# Mutating an antibody Fv against ORF066

The target, ORF066: MTPEQTNALTLIYYYLRQEAADDYETYEHATIKKDGNVEMIEISREQHLEEAMKWAVQEIEKQFKLVPEPNKPTIERN

The starting heavy and light variable domains: VH: EVQLVESGGGLVQPGGSLRLSCAASGFTIIRDTMSWVRQAPGKGLEWVASIELYFGFVDYADSVKGRFTISADTSKNTAYLQMNSLRAEDTAVYYCARDFGGFSYFDLWGQGTLVTVSS VL: DIQMTQSPSSLSASVGDRVTITCRASQDINNFLAWYQQKPGKAPKLLIYSASSLQSGVPSRFSGSGSGTDFTLTISSLQPEDFATYYCQQGLRIKPTFGQGTKVEIK

The site combines target helices with a set of strands. In the starting design, heavy CDR-H2 reaches both, while heavy framework residues A72 and T74 form backbone hydrogen bonds with target V38 and G36. CDR-H3 and the light chain lie against the helical face bearing target N7, T10, L11, Y14 and Y15.

Every structure and effect described here comes from prediction, and no binding has been measured. Residues are numbered sequentially along each chain. Each mutant is compared with the parent, meaning the best design up to that point.

## 1. What do heavy I51->Y and heavy F55->V do together?

Predicted affinity is far lower. In the parent, heavy I51 rests on target A30, while heavy F55 lies against target K54, W55 and Q58 and hydrogen-bonds to target H29 through its backbone. The mutant cannot be placed reliably on the target. Tyrosine may crowd one position and valine underfill the other, but this pair cannot separate the effects.

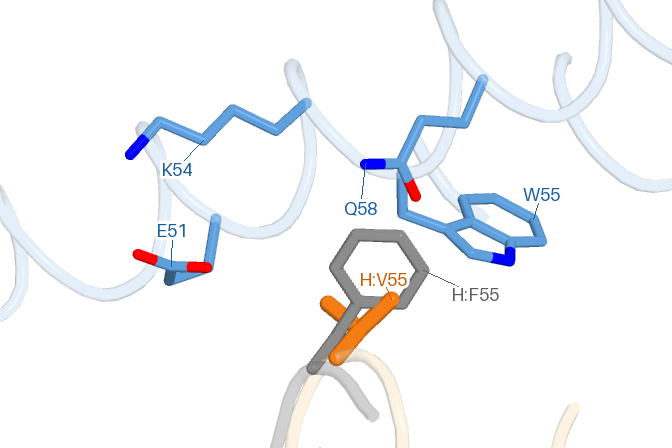
Heavy F55->V beside target E51, K54, W55 and Q58, with the old side chain gray, the new one orange and target residues blue. These views use one predicted model apiece and draw its polar contacts as dashes; the text follows the consensus of the predictions, so the two can differ.

## 2. How does heavy F57->E fare with light I94->L?

The pair brings a large predicted loss. Heavy F57 sits among target H29, H48, E51, A52 and W55, and light I94 leans on target Y15. No dependable model of the mutant complex emerges. Replacing a well-surrounded ring with a negative charge near target E51 looks more disruptive than swapping isoleucine for leucine, although neither mutation is tested alone.

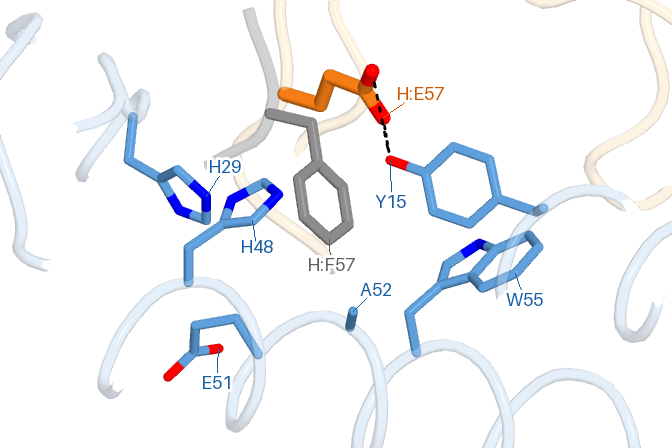
Heavy F57->E with target Y15, H29, H48, E51, A52 and W55.

## 3. What follows from heavy F55->L alone?

Computed binding goes down sharply. The parent's ring spreads over target K54, W55 and Q58, whereas the leucine mutant has no clear binding position. Since leucine is also hydrophobic, this helical surface probably needs the reach and flat face of phenylalanine.

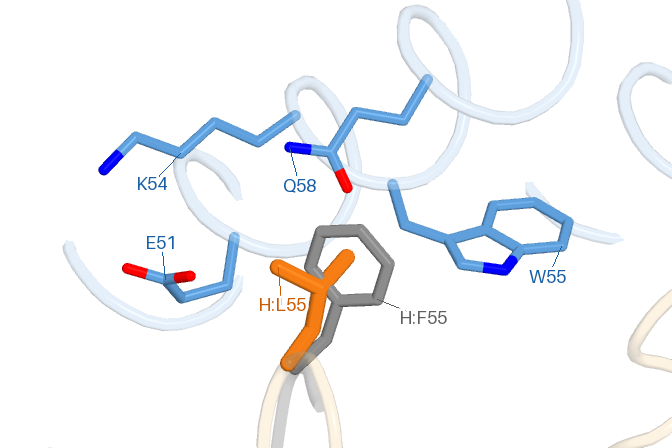
Heavy F55->L next to target E51, K54, W55 and Q58.

## 4. What is the effect of heavy L53->Y?

This CDR-H2 mutation is predicted to be deleterious. Tyrosine contacts target V38 just as leucine does, and heavy V58 gains a contact with target H29, so the contacts do not account for the loss. A rigid, bulkier ring may fit less comfortably against the strand.

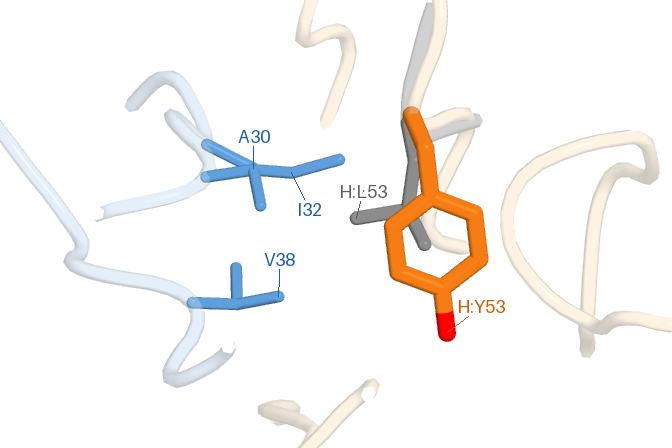
Heavy L53->Y near target A30, I32 and V38.

## 5. What happens with heavy I51->V?

The mutation is predicted to boost binding, and this mutant becomes the parent. Isoleucine presses on target A30, whereas valine, one carbon shorter, only brushes it. Heavy V58 also picks up target H29, but that happens with heavy L53->Y too, so it is an incomplete explanation. Less bulk may let CDR-H2 settle better against the strands.

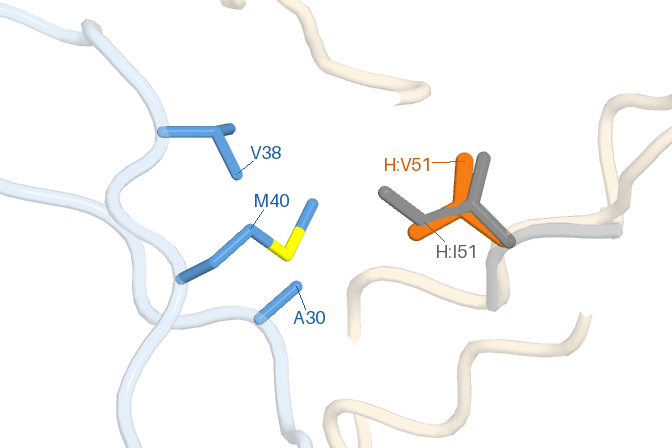
Heavy I51->V with target A30, V38 and M40.

## 6. How do heavy F55->L and heavy G56->L combine?

They are predicted to diminish binding greatly. In the parent, heavy F55 covers target K54, W55 and Q58, and the backbone of heavy G56 hydrogen-bonds to target H29 and A30. The mutant's placement is too uncertain to show new contacts. A side chain at heavy 56 could obstruct that close backbone approach, but heavy F55->L already causes a large predicted loss without it.

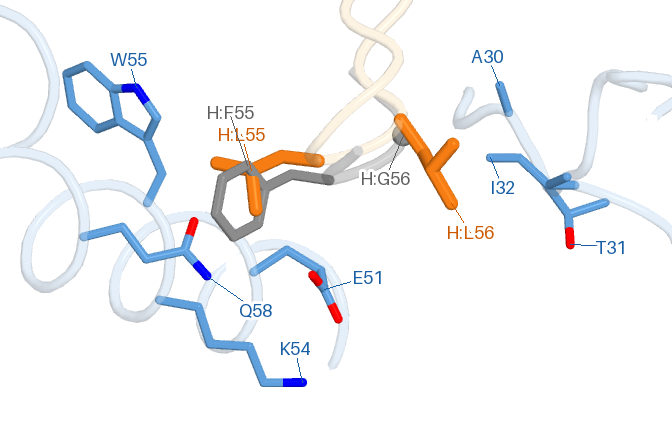
Heavy F55->L and G56->L amid target A30, T31, I32, E51, K54, W55 and Q58.

## 7. What does heavy F55->T do?

Predicted affinity is much lower. Threonine keeps the contact with target W55 but gives up target K54 and Q58 and the backbone hydrogen bond to target H29. Heavy F57 also loses target W55. New contacts, from heavy Y54 to target W55 and heavy T74 to target G36, do not compensate. The ring at heavy 55 seems both to cover the helix and to help position its aromatic neighbor.

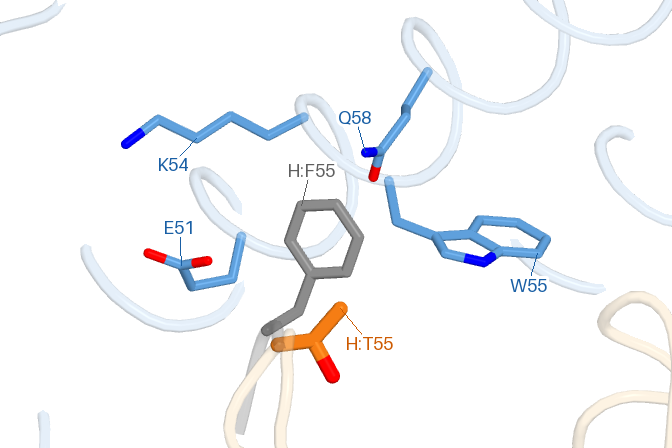
Heavy F55->T alongside target E51, K54, W55 and Q58.

## 8. What comes of light L92->M with light R93->Y?

Computed binding goes down. In CDR-L3, light L92 only grazes target L11 and Y14, and light R93 has no consistent partner. Methionine sits more firmly on target Y14, and tyrosine just reaches target Q18. These added contacts do not explain the loss. Removing a positive charge near an acidic target could matter, as could methionine's flexibility, but neither is isolated.

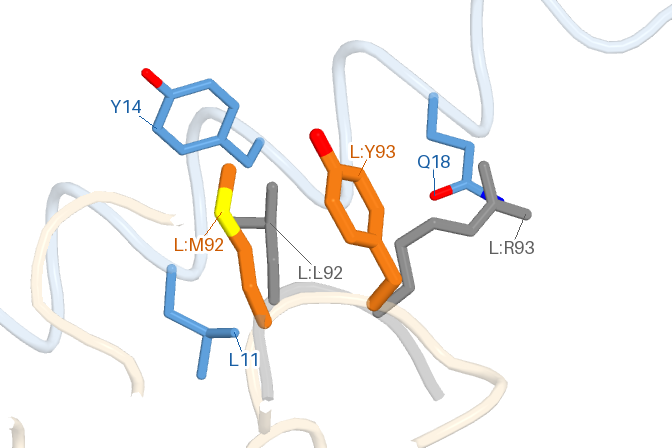
Light L92->M and R93->Y with target L11, Y14 and Q18.

## 9. How does CDR-H3 respond to heavy G101->E and heavy F103->Y?

The result is a predicted gain, and both mutations join heavy V51 in the new parent. Tyrosine preserves the ring's contact with target L11 while adding a hydroxyl. Glycine lightly touches target E59, and glutamate extends that faint contact to target K62. Attraction to the lysine could help, although no salt bridge appears and target E59 carries a like charge. Neither mutation can be credited separately.

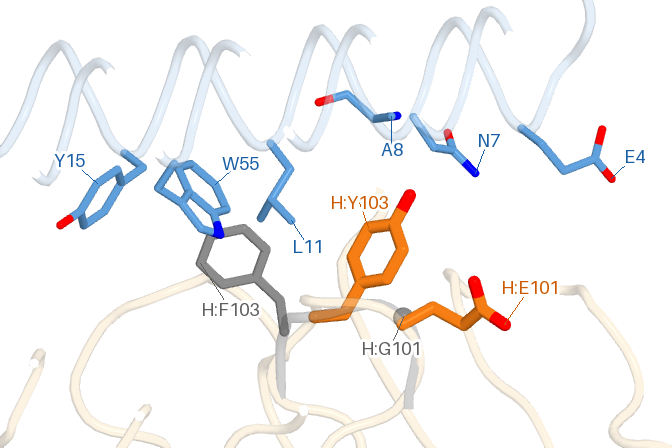
Heavy F103->Y and G101->E with target E4, N7, A8, L11, Y15 and W55.

## 10. What do heavy Y54->E and light I94->P change?

Together they are predicted to be neutral, so the parent stays. Glutamate turns a faint contact with target Q58 into a hydrogen bond. Proline loosens the contact that light I94 now makes with target Q18, while the backbone of light R93 gains a hydrogen bond to that residue. Heavy I30 loses target I32, and heavy F55 and F57 both lose target H29. The gains and losses may simply cancel.

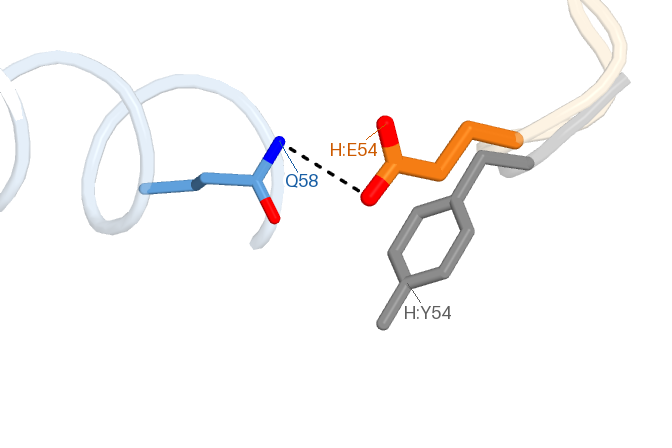
Heavy Y54->E beside target Q58.

## 11. What about heavy Y54->S with heavy G102->A?

Predicted affinity is about the same, and neither mutation is kept. Serine drops tyrosine's slight contact with target Q58. Alanine rests on target E59, where glycine only skims target L11. Heavy Y60 gains packing and a hydrogen bond with target E28, but heavy I30 again loses target I32, and heavy F55 and F57 lose target H29. Both mutants lacking heavy Y54 share these losses, suggesting that it influences local shape without being essential.

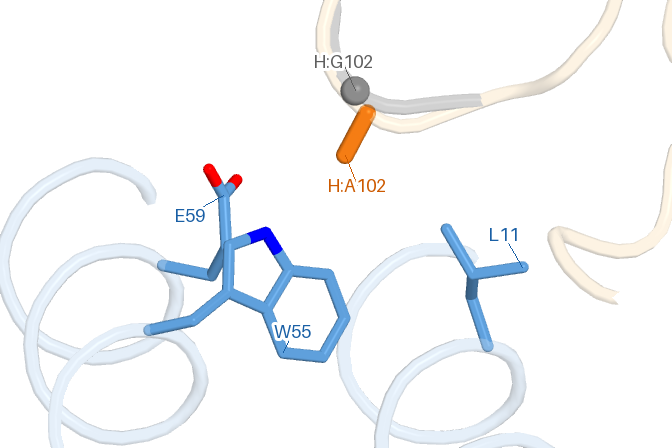
Heavy G102->A with target L11, W55 and E59.

## 12. How does heavy F55->L behave alongside light G91->S?

The combination is predicted to be strongly deleterious. Of phenylalanine's partners, leucine retains only target W55, which heavy F57 no longer contacts. Light S91 stays at the fringe of target L11, like the glycine it replaces, while light D28 and N30 lose target Y14. Given the earlier single mutant, heavy F55->L is the likely main cause.

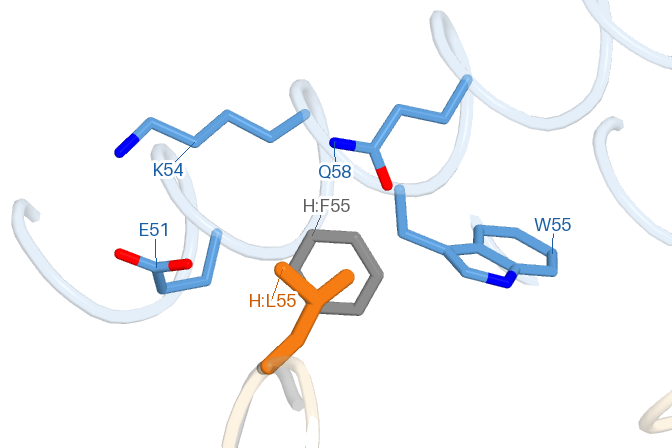
Heavy F55->L with target E51, K54, W55 and Q58.

## 13. What is the outcome of light N30->Y?

Computed binding is essentially unchanged, so the parent keeps asparagine. Both side chains lie against target T10 and Y14. This CDR-L1 position apparently has room for a ring but offers it no new partner.

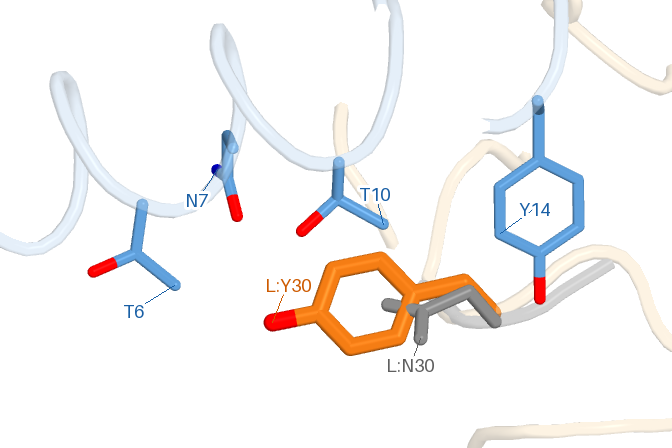
Light N30->Y near target T6, N7, T10 and Y14.

## 14. What do heavy L53->F and heavy Y103->R do as a pair?

Predicted affinity is lower. Phenylalanine maintains leucine's contact with target V38, but arginine finds no steady partner in place of tyrosine's contact with target L11. Heavy T74 also loses target I32, and light D28 and N30 lose target Y14. Either mutation could contribute: a flexible, charged side chain is a poor match for leucine, and a ring at heavy 53 has already given a predicted loss.

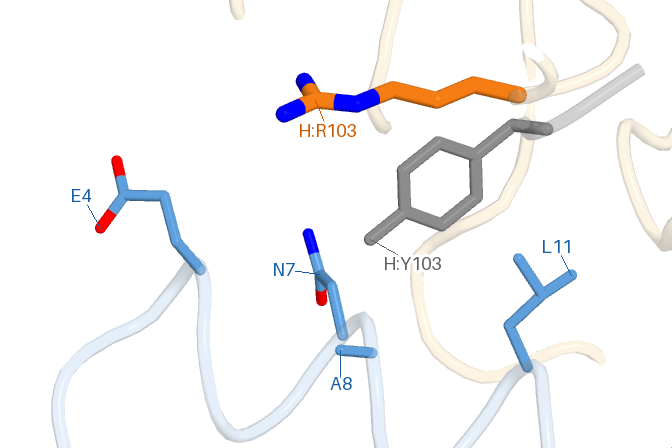
Heavy Y103->R with target E4, N7, A8 and L11.

## 15. What effect does heavy D32->Y have?

It is predicted to be neutral and is not carried forward. Neither side chain at this CDR-H1 position makes lasting contact with the target, which probably explains why such a different residue matters so little.

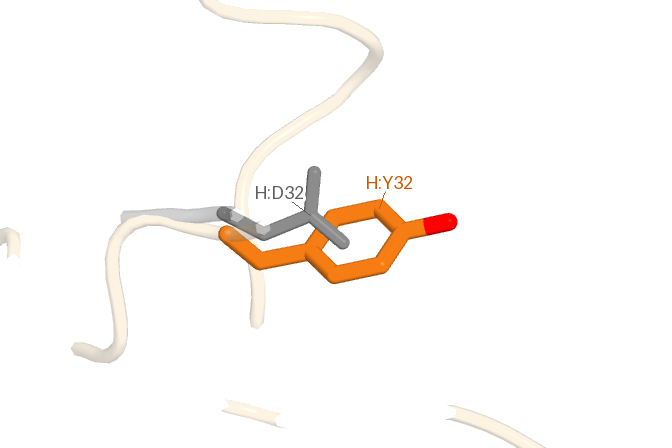
Heavy D32->Y, with no target residue close enough to be drawn.

## The resulting design

The best design carries heavy I51->V, G101->E and F103->Y with the original light chain. Its interface is modelled with confidence, and its predicted affinity is higher than that of the starting design.

Its sequence: VH: EVQLVESGGGLVQPGGSLRLSCAASGFTIIRDTMSWVRQAPGKGLEWVASVELYFGFVDYADSVKGRFTISADTSKNTAYLQMNSLRAEDTAVYYCARDFEGYSYFDLWGQGTLVTVSS VL: DIQMTQSPSSLSASVGDRVTITCRASQDINNFLAWYQQKPGKAPKLLIYSASSLQSGVPSRFSGSGSGTDFTLTISSLQPEDFATYYCQQGLRIKPTFGQGTKVEIK

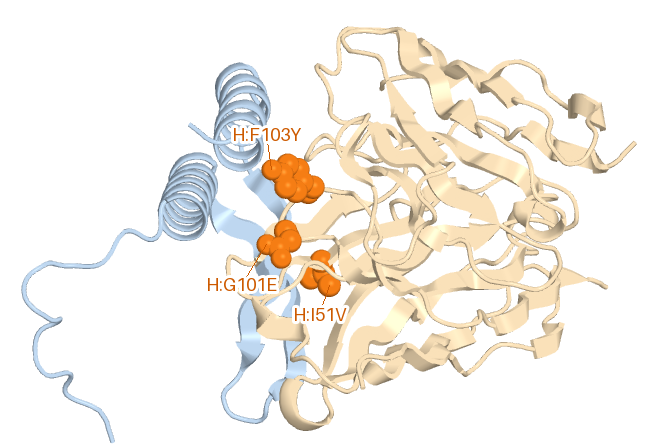
The whole final complex, with the target pale blue, the binder pale orange and side chains that differ from the start as orange spheres.

## What does this target want from a binder?

Above all, the predictions favor phenylalanine at heavy 55, spread over target K54, W55 and Q58. Every mutant with a smaller residue there shows a large predicted loss. They also favor keeping heavy F57 in its pocket between target H29 and the helix, though the evidence against glutamate there comes from a double mutant.

Against the strands, the predictions favor compact aliphatic side chains: valine at heavy 51 and leucine at heavy 53, with rings best avoided. The modelled backbone hydrogen bonds from heavy G56, A72 and T74 to target A30, V38 and G36, respectively, appear worth preserving.

On the other helical face, the favored design places a ring at heavy 103 against target L11, with tyrosine there and glutamate at heavy 101 supported only as a pair. Light F32 covers target N7, T10 and L11, light N31 and D28 hydrogen-bond to target N7 and Y14, and light L92, R93 and I94 rest on target Y14, Y15, W55 and Q18. Heavy 32, heavy 54 and light 30 tolerate the substitutions tried, but extra bulk or an added contact is no guarantee of a predicted gain.